Engineer: The target is KOW domain-containing protein, from Clostridia.
Target sequence: MLRRGTVVVSLKGHDQGTLMCVLGVNEKAVLVCDGRERKLSKPKSKNPKHIRPLDRYLSEEQLRTDKQIRKALKLIAEE
Starting antibody Fv, VH then VL: VH: QVQLVQSGSEVKKPGASVKVSCKASGYTFTTYVISWVRQAPGQGLEWMGWIVPDNGATKYGNNLQGRVTVTTDTSTATAYMEVRSLTSDDTAVYYCARFGSPYFLISIGVWGQGTLVTVSS VL: DVVMTQSPLSLPVTLGQPASISCRSSQSKLPPGLVVSYNWFQQRPGQSPRRLIYKKSKRSSGVPDRFSGSGSGTTFTLKISRVEAEDVGIYYCMQEMVSQSTFGQGTKVEIK

Predicted starting complex, target first:
């Protein structure tokens, strides 16, 4: 399920294969960030067909800063 | 129990097309990515591509030059792989394989039994 | 494109002795946040491949604990602590990514 905190992997584009988290969802797009190139203050809009949700979620505490997001996503990618 | 059962062997002439089916059972078909891998006689494994059944997203290996199409039919829990414009270099056993985890990204785990496709003139 | 190089390509072994297969990835640096799995497969004569190891060191269900995987940097190793007769076959490493997946050339394991 795509919601705020959902961890997703990019299926297409220059960020293909990298992890991101969802900040919000609207009718046509999913707002994502990775705390690195797409920061909390300037998230990227992704087509839902270009991402694959994992059954993993970041807490609101983990979503507070770009550094916490980078740390959480790195740990999941390295599992 | 999870199973991937592929269609039977095929003999084709150069220039023809082949479509291999891969029927899945024992799990929720739409939540797992399906990959296709081939193996020429006496040779190693070659990744061909993957498909996400629930949204139709695909990725193909560069060595196939646009000749491969993968599809799914979610109503029958079946994946298909088609190779067009066959040459003798396409003679191989073709495998479908499912990822090992529904919530995880990549990790081919469960394999079909393989389908031998022979291309000869 | 990523190349996976296995060593050795042929591995004659003595029953009961340890065996080790190495695999090296040509991709020396991974972008941050990239998801990758380093896998090992066994293919017994006449059979489909079977996954032994994924995520570098995690053993698949039903795989005996004499099989172990490890890796550091670009080098990944499959070890068999004591070789048994049923271990004959070809072993493949794989670097698996969303954008591409690459198998090593294979290592043929056979009893001396």
């Amino acid at each position: 399920m795509l919601r705020r905190g959902t961890v997703v992997v990019s299926l297409k584009g220059h960020d293909q294969g990298t992890l991101m988290c969802v900040l919000g969802v609207n009718e046509k797009a999913v707002l994502v960030c990775d705390g690195r190139e797409r920061k909390l203050s300037k998230p990227k809009s992704k087509n839902p067909k270009h991402i694959r949700p994992l059954d993993r979620y970041l807490s609101e505490e983990q979503l507070r800063t770009d550094k916490q997001i980078r740390k959480a996503l790195k740990l999941i990618a390295e599992e | 129990q999870v199973q991937l059962v592929q269609s039977g062997s095929e003999v084709k002439k150069p220039g023809a097309s082949v479509k291999v089916s891969c029927k899945a059972s024992g799990y929720t078909f739409t939540t797992y990515v399906i990959s296709w891998v081939r193996q020429a006689p006496g040779q190693g494994l070659e990744w061909m591509g993957w498909i996400v059944p629930d949204n139709g997203a695909t990725k193909y290996g560069n060595n196939l030059q646009g000749r491969v199409t993968v599809t799914t039919d979610t109503s029958t829990a079946t994946a298909y792989m088609e190779v067009r414009s066959l040459t003798s270099d396409d003679t191989a056993v073709y495998y479908c394989a499912r990822f090992g985890s529904p919530y995880f990204l990549i990790s081919i785990g469960v394999w079909g039994q393989g389908t031998l496709v022979t291309v000869s003139s | 494109d990523v190349v996976m190089t296995q060593s050795p390509l042929s591995l004659p072994v003595t029953l009961g002795q340890p065996a080790s297969i190495s695999c090296r990835s040509s991709q020396s640096k991974l972008p941050p946040g990239l998801v990758v799995s380093y896998n090992w497969f066994q293919q017994r004569p006449g059979q489909s491949p079977r996954r032994l190891i994924y995520k570098k060191s995690k053993r698949s269900s039903g795989v005996p604990d004499r099989f172990s995987g490890s890796g550091s940097g670009t080098t990944f190793t499959l070890k068999i602590s004591r070789v048994e007769a049923e271990d004959v076959g070809i072993y493949y490493c794989m670097q698996e990514m969303v954008s591409q997946s690459t198998f090593g050339q294979g290592t043929k394991v056979e009893i001396k």
Every structure and binding effect discussed here is computed, not measured in a laboratory. First round: H:N55T. What does the asparagine do?

Analyst: Residues are numbered sequentially along each chain. H:N55 sits in CDR-H2 and only grazes target residues L11, P48, K49 and I51. With the mutation, predicted binding is unchanged, so the baseline stays. H:T55 keeps a faint touch on target K49, while L:K55 gains a side-chain H-bond to the backbone of target E79. One small polar residue replaces another at the margin, which probably explains the flat result.

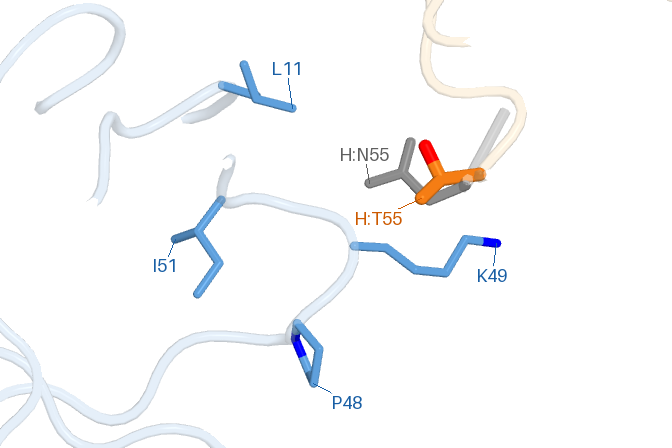
H:N55T close-up with target L11, P48, K49 and I51; the old side chain is gray, the new one orange and the target's residues blue. In every panel, a dashed line is a polar contact in that particular model; the description keeps to bonds found in a majority of the models.

Engineer: Next is H:L105T, which puts a polar residue in place of a greasy one in CDR-H3. What is at stake?

Analyst: H:L105 rests against target L54. The modelled interface holds level, neither better nor worse, and the baseline keeps its leucine. H:T105 still rests against target L54. Threonine retains a methyl group, which may be enough for this contact.

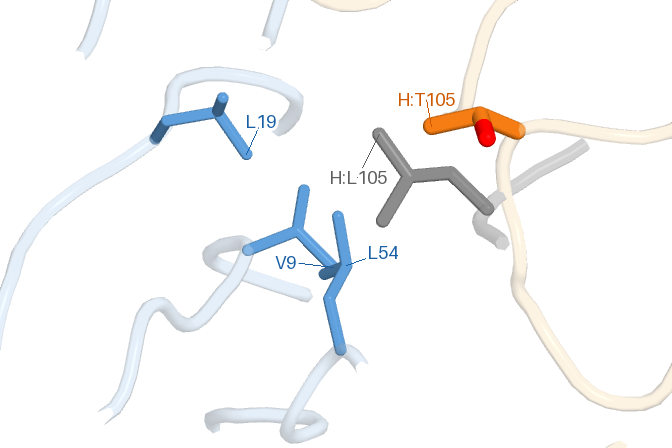
H:L105T close-up with target V9, L19 and L54.

Engineer: Then H:Y103R, also in CDR-H3. What does the tyrosine touch, and how does a positive charge fare?

Analyst: H:Y103 lies against target D55. Predicted binding is unchanged by the mutation, and the tyrosine stays. H:R103 moves onto target R56 instead, placing two positive charges near each other. That repulsion may offset whatever the longer side chain gains in contact.

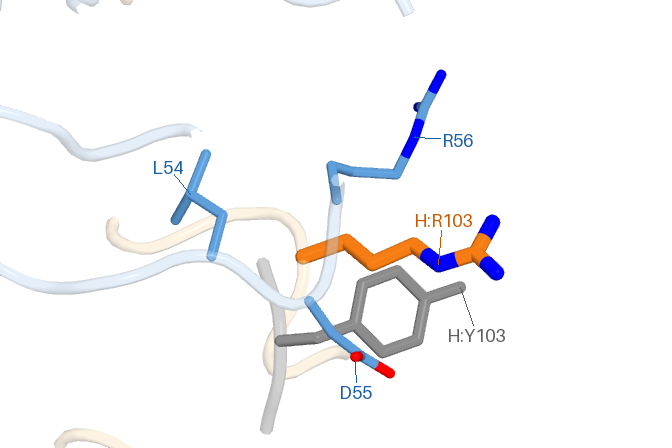
H:Y103R close-up with target L54, D55 and R56.

Engineer: What about the opposite charge at the same position, H:Y103E?

Analyst: The tyrosine being replaced is the one against target D55. Again the prediction shows no real difference, and the baseline stands. H:E103 sits against target L54, and L:K55 picks up a side-chain H-bond to the backbone of target E79. Leaving D55 avoids crowding two negative charges, but a charged group gains little from a leucine, so the effects may cancel.

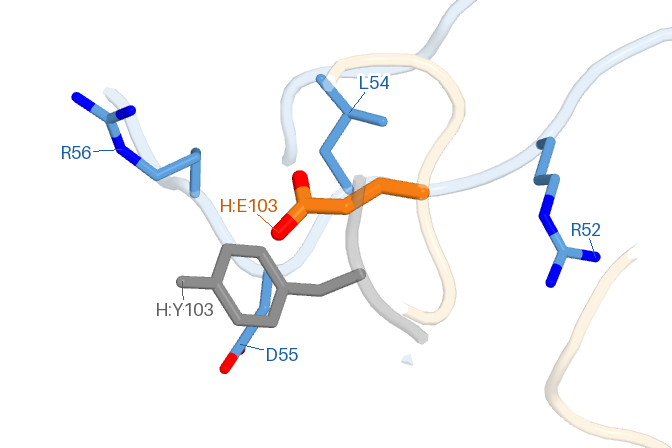
H:Y103E close-up, the old binder laid onto the new pose, with target R52, L54, D55 and R56.

Engineer: Now the light chain: L:V98G, in CDR-L3. What would be lost with that side chain?

Analyst: L:V98 packs against three target residues, L11, Q16 and G17. Without it, the modelled interface deteriorates sharply, and the mutation is dropped. The model no longer settles on a trustworthy placement, so new contacts can't be read. Glycine has no side chain to fill the space, which is the likely reason.

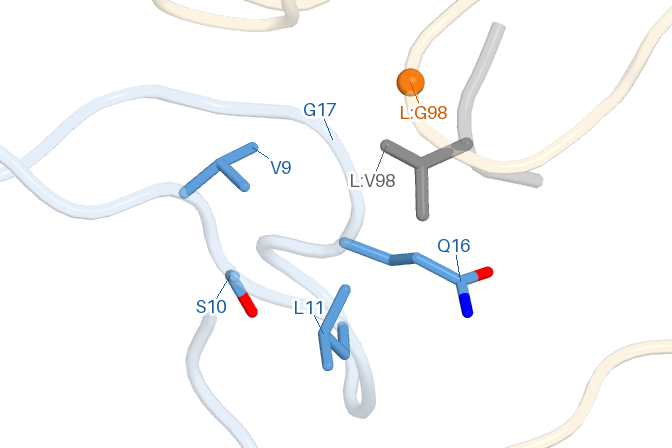
L:V98G close-up, the variant laid onto the earlier design's pose, with target V9, S10, L11, Q16 and G17.

Engineer: Back to the heavy chain, with H:T30Q in CDR-H1. Does the threonine contribute much?

Analyst: Little: it only brushes target R52. Predicted binding is unchanged, and H:T30 remains. H:Q30 finds no lasting partner on the target, although L:K55 gains a side-chain H-bond to the backbone of target E79. With so little contact before or after, a flat result is unsurprising.

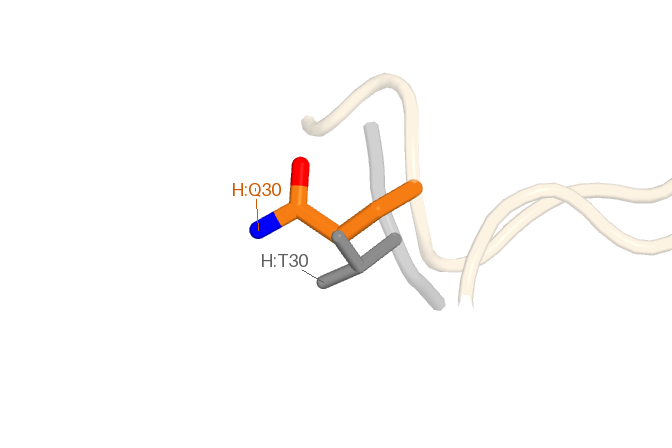
H:T30Q close-up, with no target residue near enough to be drawn.

Engineer: Return to L:V98 and try L:V98Q, which is larger and polar. Can size stand in for greasiness?

Analyst: The valine's contacts are still target L11, Q16 and G17. The glutamine version is predicted to bind far more weakly, so the valine stays. Once more the model offers no reliable placement from which to read contacts. A bulkier, polar side chain probably suits the ground beside target L11 poorly.

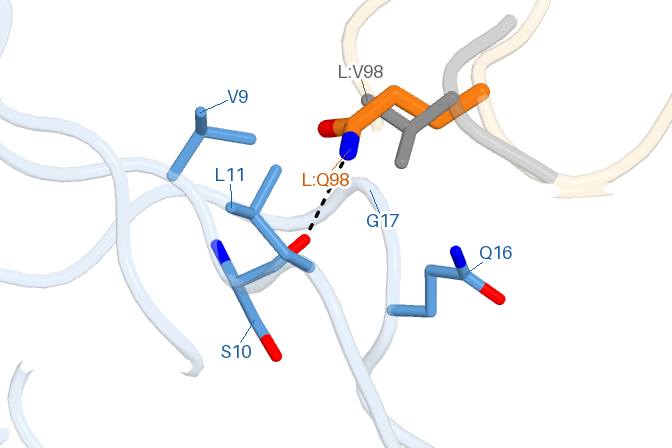
L:V98Q close-up with target V9, S10, L11, Q16 and G17.

Engineer: And H:Y103P, a rigid residue where the tyrosine meets target D55?

Analyst: The modelled interface stays about where it was, and the baseline is kept. H:P103 shifts the contact from D55 to target L54. Tyrosine's ring seems not to be essential here, since arginine, glutamate and proline all leave the prediction level.

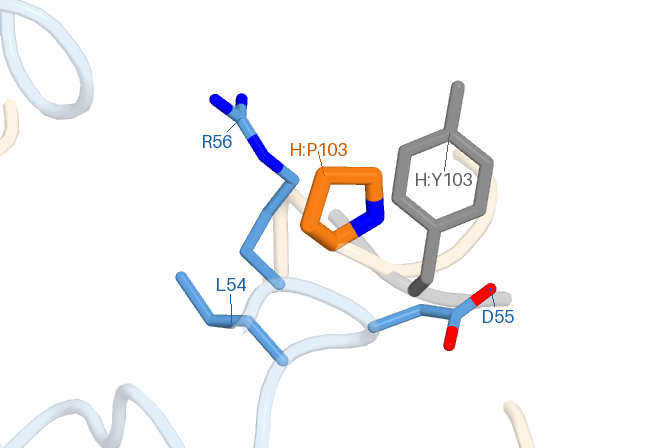
H:Y103P close-up with target L54, D55 and R56.

Engineer: Next comes L:V35L in CDR-L1, a slightly longer greasy side chain. What does the valine do?

Analyst: L:V35 packs on target L19, and its backbone pairs with the backbone of target G17. Predicted binding is improved, so L:V35L joins the baseline. The backbone pairing survives, and L:L35 now reaches target V9, L19 and L54. H:K59 also lies against target Q16. The extra length likely covers more of a greasy patch.

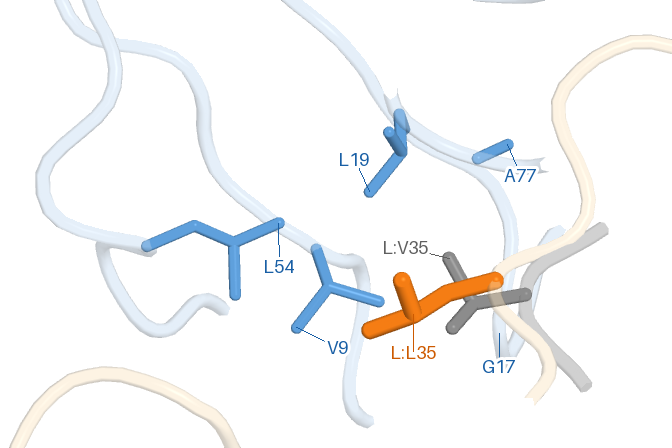
L:V35L close-up with target V9, G17, L19, L54 and A77.

Engineer: On this new baseline, H:L105T comes round again. What is H:L105 doing now?

Analyst: It merely skims target L54. This time the mutant is predicted to bind more tightly, and H:L105T is carried forward alongside L:V35L. H:T105 packs on target L54, while H:K59 loses its contact with Q16. The same change made no difference before L:V35L, so its value seems to depend on the surroundings; perhaps the smaller threonine fits better beside the new leucine's contacts.

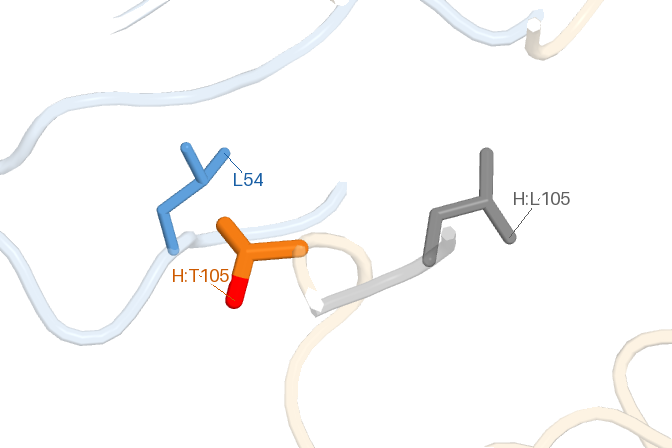
H:L105T close-up, the old binder laid onto the new pose, with target L54.

Engineer: Then L:L35I, which keeps the greasiness but changes the branching. Does shape matter?

Analyst: L:L35 packs on target V9 and L19 and keeps its backbone pairing with G17. The modelled interface deteriorates badly, and the leucine stays. Oddly, L:I35 retains all of those contacts and adds target L54, so the contacts don't explain the drop. Isoleucine branches closer to the backbone, as valine does, and that shape may suit the site less well.

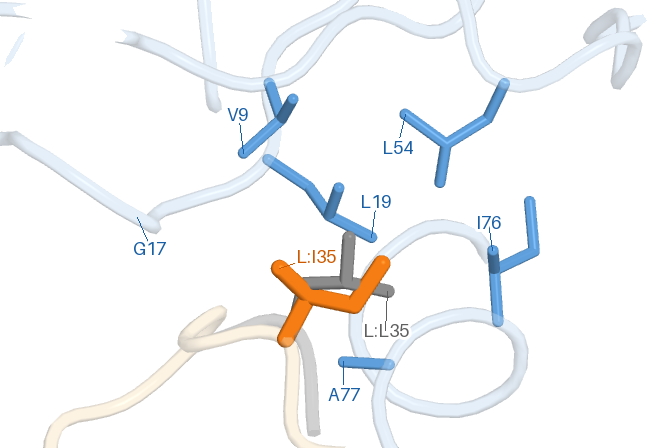
L:L35I close-up with target V9, G17, L19, L54, I76 and A77.

Engineer: L:G33P is next, still in CDR-L1. How is the glycine engaged?

Analyst: Its backbone pairs with the backbone of target L19. Predicted binding is reduced, and L:G33 is retained. L:P33 keeps that pairing and even packs on target L19 and L73, but the neighbouring L:P32 lets go of target R36. Proline's stiffness may disturb the loop around it.

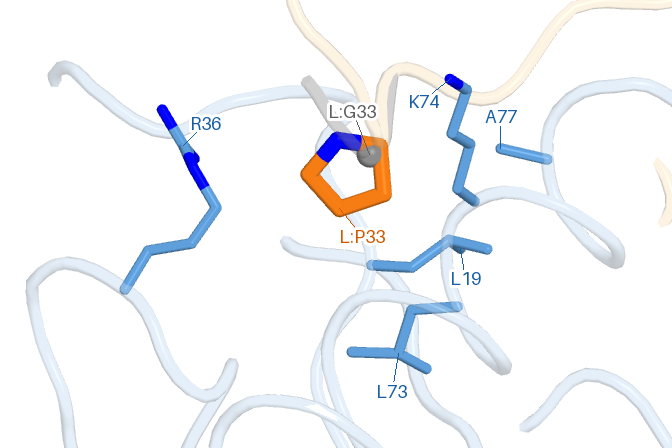
L:G33P close-up with target L19, R36, L73, K74 and A77.

Engineer: What about H:A57H, in CDR-H2?

Analyst: H:A57 just touches target L11. Predicted binding is unchanged, so the alanine stays. H:H57 packs on target K12, and the backbone of H:F104 pairs with that of target P53, but H:T105 loses target L54. These gains and losses may simply balance.

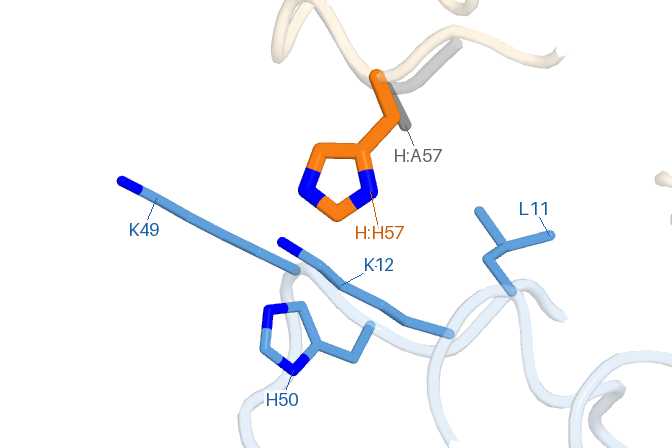
H:A57H close-up with target L11, K12, K49 and H50.

Engineer: Now L:L34P, between the two CDR-L1 positions already discussed. What does the leucine hold?

Analyst: L:L34 packs on target G17. The proline version is predicted to bind far more weakly and is set aside. The model can't place it dependably, so its contacts are unknown. Losing a flexible greasy side chain and stiffening the loop are both plausible causes.

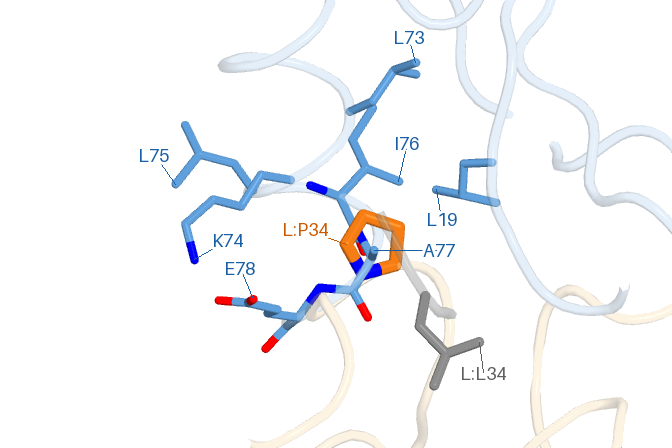
L:L34P close-up, the variant laid onto the earlier design's pose, with target L19, L73, K74, L75, I76, A77 and E78.

Engineer: L:G33N gives that glycine position a polar side chain. The backbone pairing with target L19 is the contact to watch, correct?

Analyst: Yes, and it persists. The modelled interface improves, and L:G33N enters the baseline. The asparagine side chain adds an H-bond to the backbone of target L19. Elsewhere, H:K59 packs on target Q16, L:P32 on K74, and the L:K55 side chain H-bonds to the backbone of A77, while H:T105 leaves L54. The added H-bond is a likely contributor.

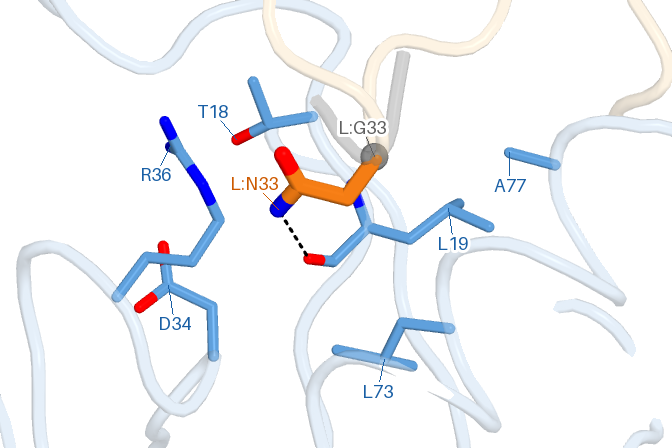
L:G33N close-up with target T18, L19, D34, R36, L73 and A77.

Engineer: Next, L:S99Q, at the edge of CDR-L3. What does the serine meet?

Analyst: It packs on target Q16. Predicted binding is unchanged, and L:S99 stays. L:Q99 still packs on Q16, but H:K59 and L:V98 both lose their contacts with that residue. The larger side chain may just take over space its neighbours were using.

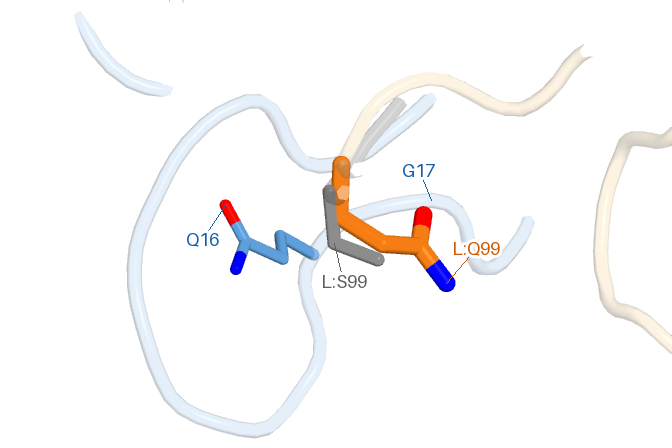
L:S99Q close-up with target Q16 and G17.

Engineer: H:Y103D revisits CDR-H3 with a short acidic residue. What does the tyrosine touch on this baseline?

Analyst: Target L54 and D55. The aspartate version is predicted to bind more tightly, so H:Y103D is carried forward. H:D103 keeps L54 and drops D55, so the listed contacts don't account for the gain. A compact negative charge near target R52 might help, though glutamate brought no gain on the earlier baseline.

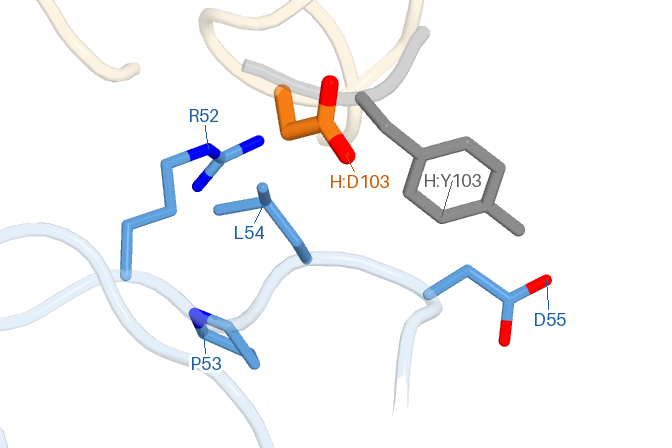
H:Y103D close-up with target R52, P53, L54 and D55.

Engineer: And L:V98S, small but polar, in place of the valine on target L11, Q16 and G17?

Analyst: Here the modelled interface deteriorates severely, and the valine remains. L:S98 does make H-bonds: its side chain to the backbones of target S10 and G17, its backbone to Q16. L:P31 also packs on T18. Those polar contacts apparently don't repay the lost greasy packing.

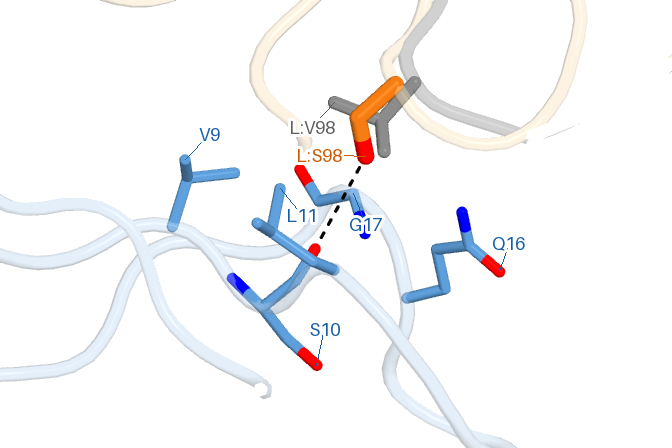
L:V98S close-up with target V9, S10, L11, Q16 and G17.

Engineer: So which design stands as the overall best?

Analyst: The one carrying L:V35L, H:L105T, L:G33N and H:Y103D, which is predicted to bind much more tightly than the start.
Final antibody Fv, VH then VL: VH: QVQLVQSGSEVKKPGASVKVSCKASGYTFTTYVISWVRQAPGQGLEWMGWIVPDNGATKYGNNLQGRVTVTTDTSTATAYMEVRSLTSDDTAVYYCARFGSPDFTISIGVWGQGTLVTVSS VL: DVVMTQSPLSLPVTLGQPASISCRSSQSKLPPNLLVSYNWFQQRPGQSPRRLIYKKSKRSSGVPDRFSGSGSGTTFTLKISRVEAEDVGIYYCMQEMVSQSTFGQGTKVEIK

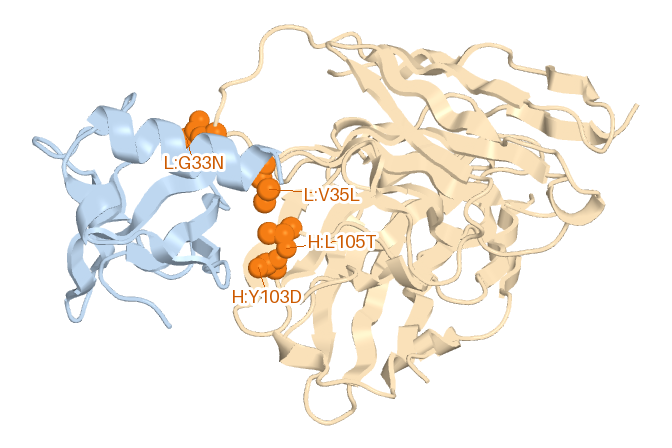
The whole final complex, with the target in pale blue, the binder in pale orange and the side chains that differ from the start as orange spheres.

Engineer: What does this target want from a binder?

Analyst: The predictions favor a light chain that covers the greasy strand surface closely. L:98 wants valine: glycine, glutamine and serine all fare far worse. L:35 favors leucine over valine or isoleucine, and L:34 should keep its leucine rather than take proline. At L:33, asparagine is preferred to glycine, and proline is best avoided.

On the heavy chain, H:D54 forms a salt bridge with target R52, and the backbones of H:T31 and H:P102 H-bond to the same arginine. No round tests those positions, but keeping an acid opposite R52 is sensible. H:103 tolerates many side chains, with aspartate favored on the later baseline. Threonine at H:105 helps only once L:L35 is present. H:30, H:55, H:57 and L:99 look permissive, each judged from a single mutation. Above all, the predictions warn against trading greasy packing at L:98 for polar contacts, and against proline in the middle of CDR-L1.